Editing a minibinder against a ketosteroid isomerase homolog

The target is a ketosteroid isomerase homolog from Mesorhizobium. Its binding site spans strands, loops and part of a helix, mixing hydrophobic and charged side chains.

Target sequence: MSSFAEFMERREAAAEAYVRGRSDKVEAMASETEPSTFFGPDGKVLAGRSAIVASYQAGASRFGSDGESRLDVMQSAEGGDIAYWCGIQRAIVEMDGKAVPMNLRVTELFRREDGDWRLVHRHADFLRE

Starting binder, 63 residues: MVIGEIRSELGKAIEIDLERNEDGELDYVVRYQGKERRVNAEAEDSFYEIFKAMAEVIDEAED

Every structure and binding effect here is a computational best guess, with nothing measured. Each round edits the parent sequence, the best design so far, and only improvements carry forward.

S46M/D59K replaces binder helix residues Ser46, hydrogen-bonded to target Lys44, and Asp59, salt-bridged to target Lys98. Is this variant a better binder than the parent sequence? No, it is predicted to bind far worse. Met46 rests against target Asp42, and Lys59 against Lys98. Losing both polar links probably hurts, and backbone pairing with target Leu127 and Glu129 also disappears.

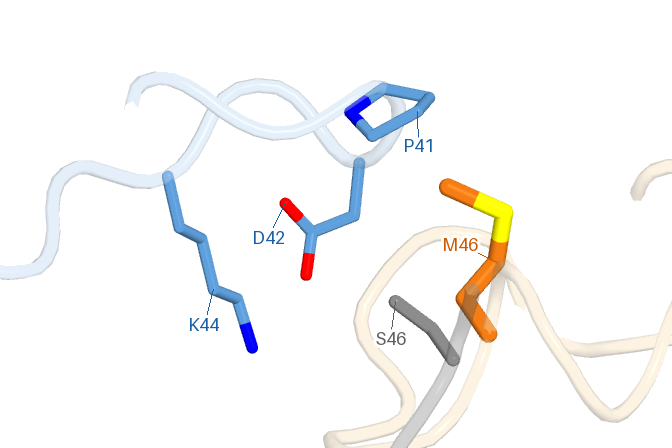
S46M with target Pro41, Asp42 and Lys44, showing the old side chain in gray, the new in orange and the target in blue. Dashes in these pictures mark polar contacts in a single prediction; the text goes by what most predictions agree on, which may be fewer bonds.

V2I/I6P alters the binder's first strand, where Val2 makes a backbone hydrogen bond to target Arg128 and Ile6 touches Pro101. Does binding go down? No, predicted binding stays level. Neither new residue keeps a steady contact, and the binder shifts and loses its backbone pairing. Fresh contacts with target Ile92, Pro101 and Arg128 may compensate.

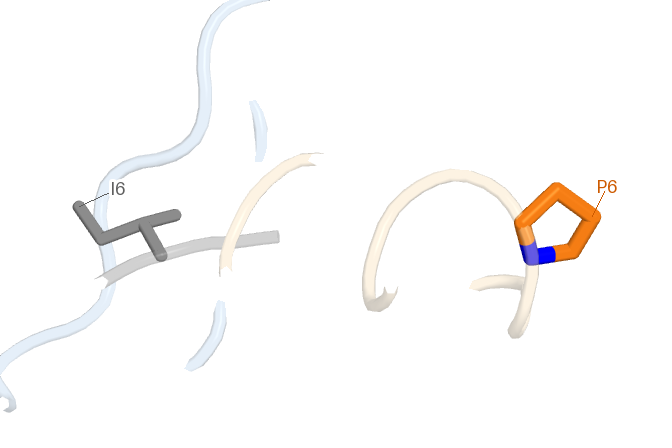
I6P, with the old binder overlaid on the new pose and no target residue close enough to draw.

I16Y/A41S changes the binder's second-strand Ile16, against target Phe126, and loop residue Ala41, backbone-bonded to target Lys44. Does the variant hold on as well as before? No, it is expected to hold less well. Tyr16 still meets Phe126, but Ser41 only grazes Lys44. The pose shifts and the backbone pairing breaks, perhaps to accommodate the added bulk.

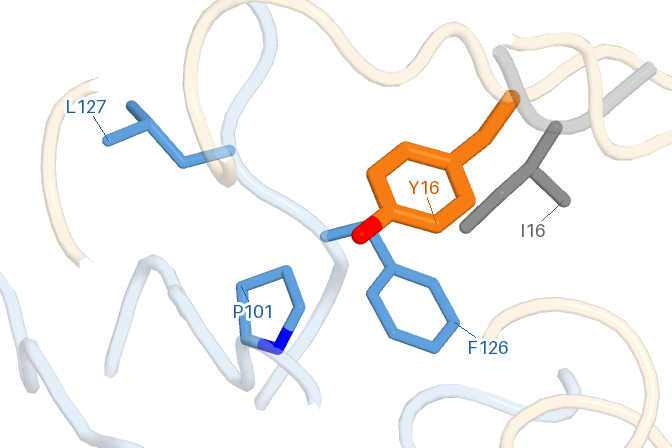
I16Y with target Pro101, Phe126 and Leu127.

G4Y adds a ring at first-strand Gly4, which only brushes target Phe126, Leu127 and Arg128. Would binding get stronger? No, modelled binding stays about the same. Tyr4 hydrogen-bonds to target Asp125 and leans on Phe126, but binder Ile3 leaves Phe126 and the pairing with target Leu127 goes. Gains and losses plausibly cancel.

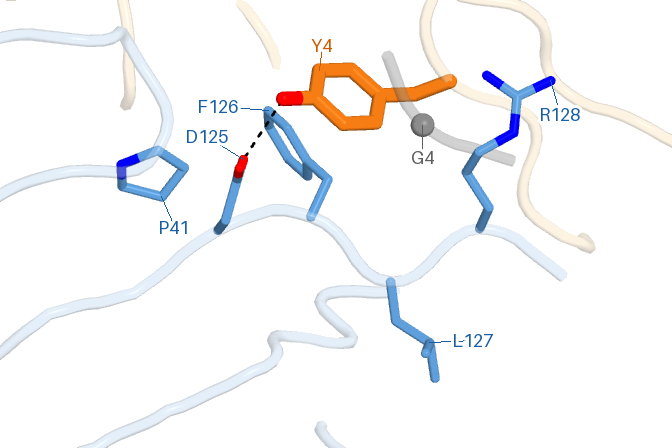
G4Y with target Pro41, Asp125, Phe126, Leu127 and Arg128.

D45K reverses the charge of binder loop residue Asp45, salt-bridged to target Arg62. Is binding worse or better? Worse, by prediction. Lys45 finds no lasting partner, probably because a positive side chain is unwelcome beside arginine.

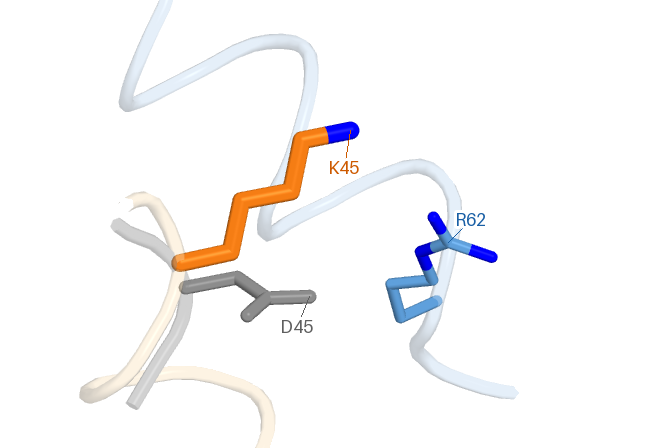
D45K with target Arg62.

E5V/R7E changes first-strand Glu5, backbone-paired with target Leu127 and Glu129, and binder Arg7, backbone-bonded to Glu129. How well does this variant bind? Better than before, the prediction says, and it becomes the parent sequence. The backbone bonds survive, and Val5 now lies against target Arg128. That contact and valine's preference for strands may outweigh placing Glu7 near the negative Glu129, though neither edit is tested alone.

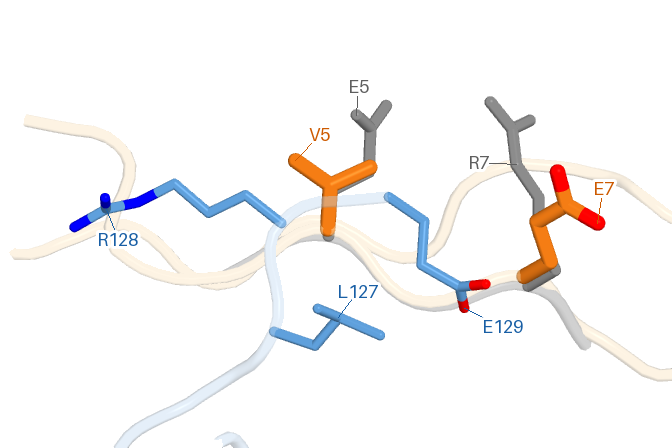
E5V/R7E with target Leu127, Arg128 and Glu129.

A41Q lengthens binder loop residue Ala41, now only skimming target Lys44. Is this a better binder? No, it is predicted to be worse. Gln41 makes a backbone bond to Lys44, but the binder's helix loses contacts with target Phe126 and Pro101. Those losses may not be the cause.

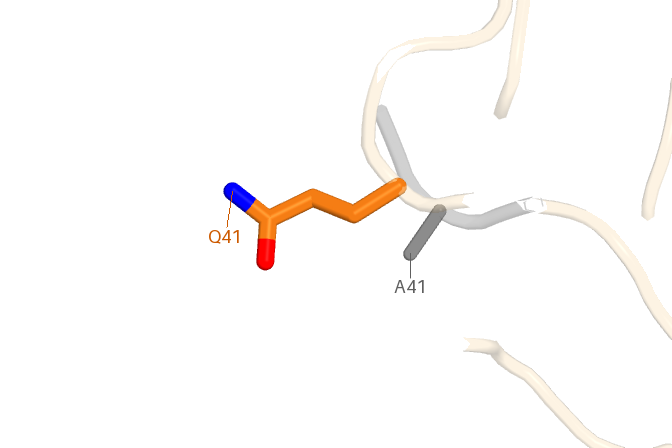
A41Q, with no target residue close enough to draw.

V2L enlarges first-strand Val2, now in marginal contact with target Arg128. Does binding drop? No, computed binding stays level. Leu2 makes a backbone bond to Arg128, and its extra carbon apparently adds little.

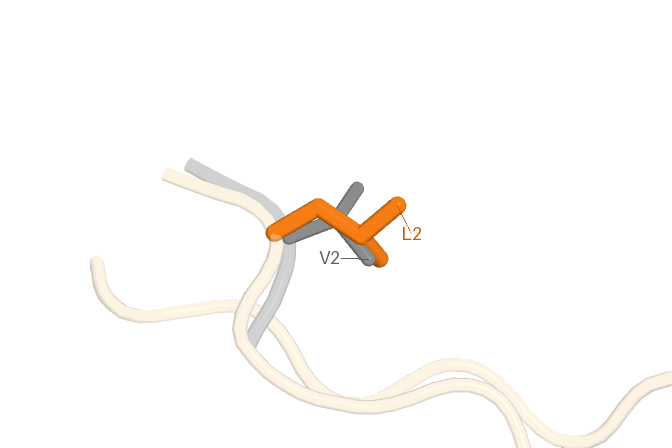
V2L, with no target residue near enough to show.

I16V/A41G trims binder Ile16, against target Phe126, and binder Ala41, just within reach of target Lys44. Does it hold on as well? Yes, just as well in the prediction. Val16 nearly lets go of Phe126, while Gly41 makes a backbone bond to Lys44. The helix contacts lost with A41Q vanish here too, so they do not explain that earlier result.

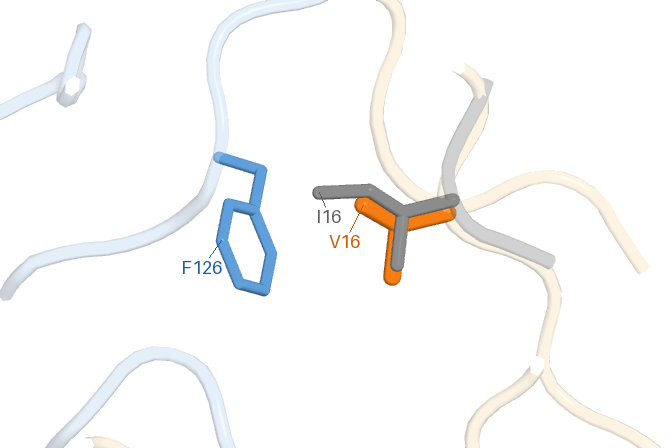
I16V with target Phe126.

E9T/S46D changes loop residue Glu9, grazing target Ala99, and helix residue Ser46, hydrogen-bonded to target Lys44. Would binding strengthen? No, it is expected to weaken. Both new residues make only faint contact, and binder Asp45 loses its bridge to target Arg62. Asp46 may be a poor neighbor for the target's negative Asp42.

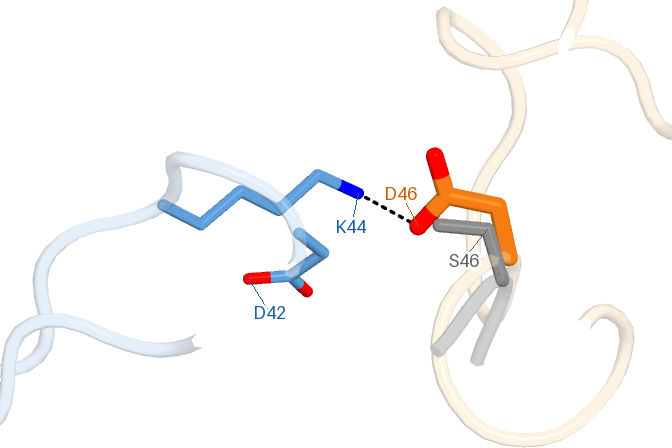
S46D with target Asp42 and Lys44.

I6Q puts an amide at first-strand Ile6, which touches target Pro101 and Asn103. Is binding worse or better? It is predicted to be better, and the edit joins the parent sequence. Gln6 keeps both contacts and adds hydrogen bonds to the target backbone at Asn103 and Leu127. These bonds, impossible for a hydrocarbon side chain, likely secure the strand.

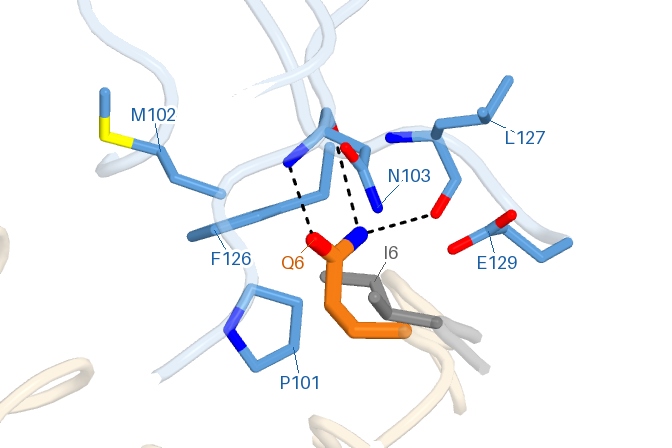
I6Q with target Pro101, Met102, Asn103, Phe126, Leu127 and Glu129.

E49D/A55E alters helix residues Glu49, bridged to target Arg62, and Ala55, nestled against target Met95 and Lys98. How well does it bind? Less well, according to the prediction. Asp49 keeps the bridge, while Glu55 also reaches target Val100 but sits near Asp96. Charge repulsion in a partly hydrophobic spot is a plausible cost.

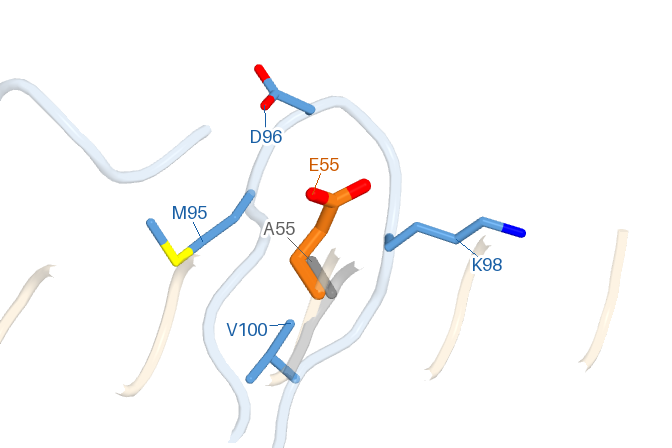
A55E with target Met95, Asp96, Lys98 and Val100.

E9K/I50Y replaces loop residue Glu9, now against target Ala99, and helix residue Ile50, against target Phe126. Is this a better binder? No, its computed binding is far worse. Both positions keep their partners, but binder Phe51 moves off Phe126 toward target Phe63 and Val93. The bulky Tyr50 may disturb the helix's fit, although the charge reversal could contribute.

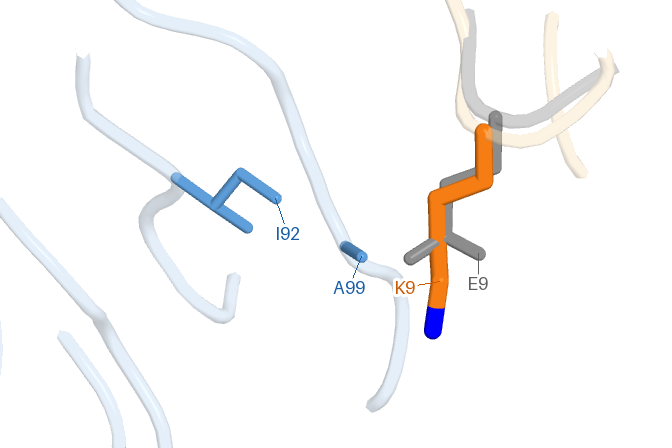
E9K with target Ile92 and Ala99.

I3E/Q6M changes first-strand Ile3, touching target Phe126, and Gln6, bonded to target Asn103 and Leu127. Does binding go down? Yes, predicted binding falls sharply. In a shifted pose, Glu3 lies near the target's like-charged Glu68, Met6 has no stable contact, and the backbone pairing is gone. Removing a hydrophobic contact and a polar anchor together probably frees the strand.

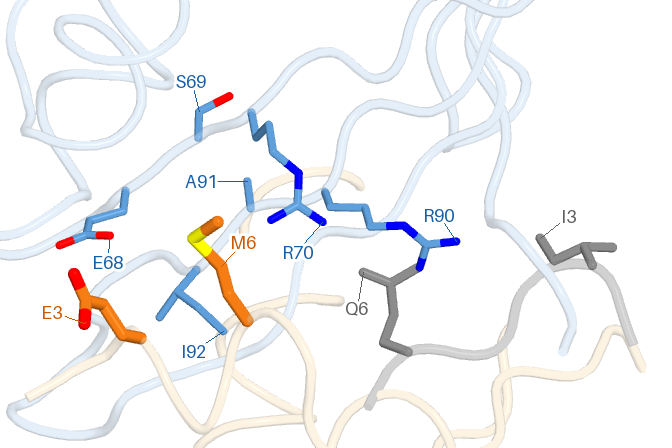
I3E/Q6M, with the old binder overlaid on the new pose, near target Glu68, Arg70, Arg90 and Ile92.

I3R/F47Y replaces binder Ile3 and helix residue Phe47, which both touch target Phe126, with Phe47 also meeting target Pro41 and Asp42. Does it hold on as well? No, its modelled hold is far weaker. Arg3 has no steady partner, and Tyr47 stays with Pro41 and Asp42 but leaves Phe126. The first strand also unpairs, which may be the larger problem.

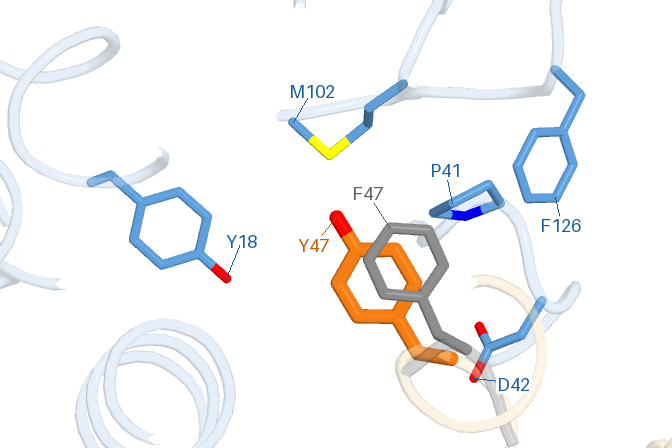
F47Y with target Tyr18, Pro41, Asp42, Met102 and Phe126.

E7D/F47L shortens binder Glu7, backbone-bonded to target Glu129, and removes the Phe47 ring from target Pro41, Asp42 and Phe126. Would binding get stronger? No, it is predicted to weaken greatly. The binder shifts, Asp7 meets target Ile92 instead, and Leu47 loses Phe126. Pairing with target Leu127 breaks, suggesting that a displaced strand contributes.

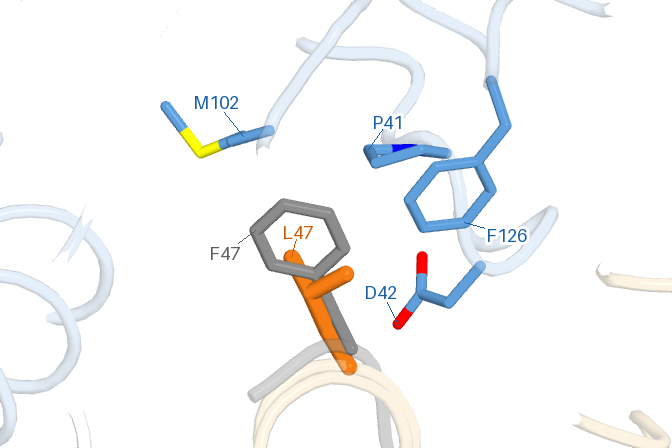
F47L with target Pro41, Asp42, Met102 and Phe126.

F47V alone shrinks that same binder residue beside target Pro41, Asp42 and Phe126. Is binding worse or better? Neither, as predicted binding is about unchanged. Val47 loses Phe126 but retains the other partners, and the strand stays paired. The ring seems dispensable, which casts suspicion on I3R and E7D without isolating either.

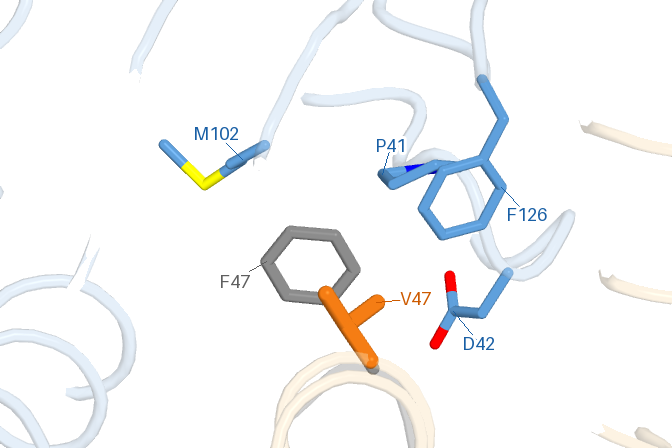
F47V with target Pro41, Asp42, Met102 and Phe126.

Y48L/F51L replaces two aromatics in the binder's helix. Tyr48 hydrogen-bonds to target Tyr18 and Ser55 and touches Gly59, Arg62 and Phe63, while Phe51 meets target Met95, Val100, Met102 and Phe126. How well does the variant bind? It is expected to bind better, and it becomes the parent sequence. Leu48 gives up the hydrogen bonds but adds target Ala58, and Leu51 settles among target Phe63, Met95 and Met102. The smaller side chains may seat the helix more snugly, though their separate effects are unknown.

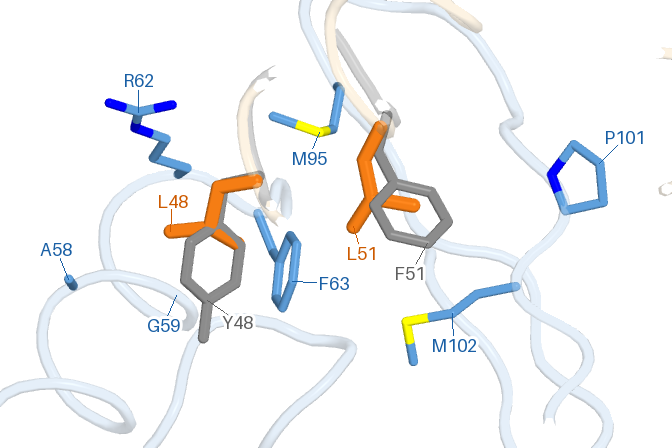
Y48L/F51L with target Ala58, Gly59, Arg62, Phe63, Met95, Pro101 and Met102.

M54H changes helix residue Met54, which rests on target Val100. Is this a better binder than the parent sequence? No, it is predicted to be far worse. His54 still touches Val100, but the pose shifts and the first strand loses contacts with target Leu127 and Arg128. A rigid, polar ring probably fits this hydrophobic patch less well than flexible methionine.

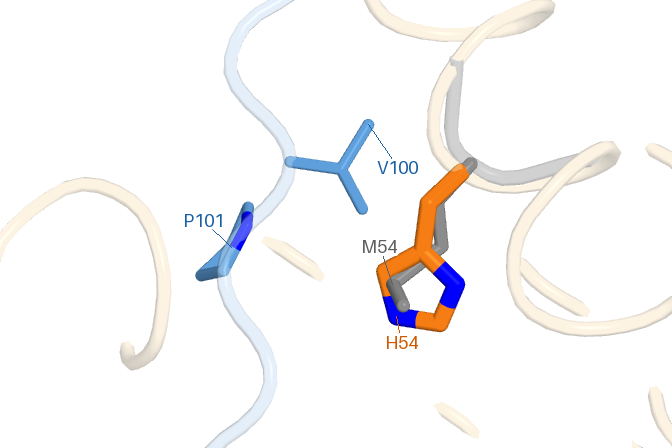
M54H with target Val100 and Pro101.

The best design overall carries E5V/I6Q/R7E/Y48L/F51L. It is predicted to bind far better than the start, with a confidently modelled interface.

Its sequence: MVIGVQESELGKAIEIDLERNEDGELDYVVRYQGKERRVNAEAEDSFLEILKAMAEVIDEAED

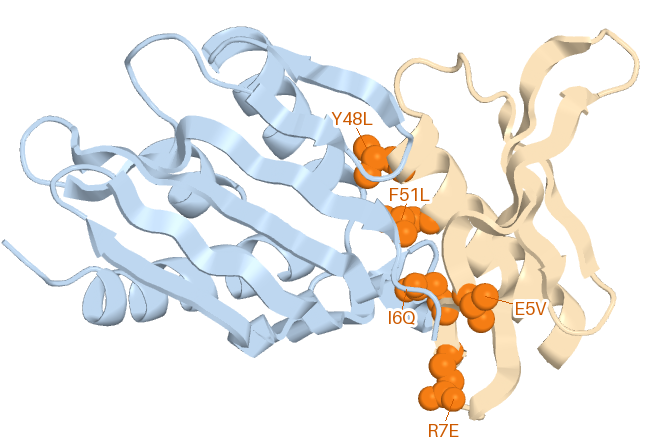
The final complex, with the target in pale blue, the binder in pale orange and side chains that differ from the start as orange spheres.

Against this target, the predictions favor a first strand paired with target Leu127 and Glu129, with strand-friendly valine at binder position 5 and glutamine at 6 to bond to the target backbone. Along the binder's helix they favor aliphatic side chains: Leu48 and Leu51 around target Phe63, Ile50 on target Phe126, flexible Met54 on target Val100, and small Ala55 by target Met95. Binder position 47 accepts phenylalanine or valine.

Around that core, the predictions favor a small hydrogen-bonding serine at binder position 46 and complementary charges: acids at 45 and 49 toward target Arg62, an acid at 59 for target Lys98, and lysine at 52 for target Asp96. They disfavor Gln41, Lys45 and His54 in the binder. Paired edits suggest, less certainly, also avoiding charge at position 3, tyrosine at 16 or 50, and acids at 46 or 55.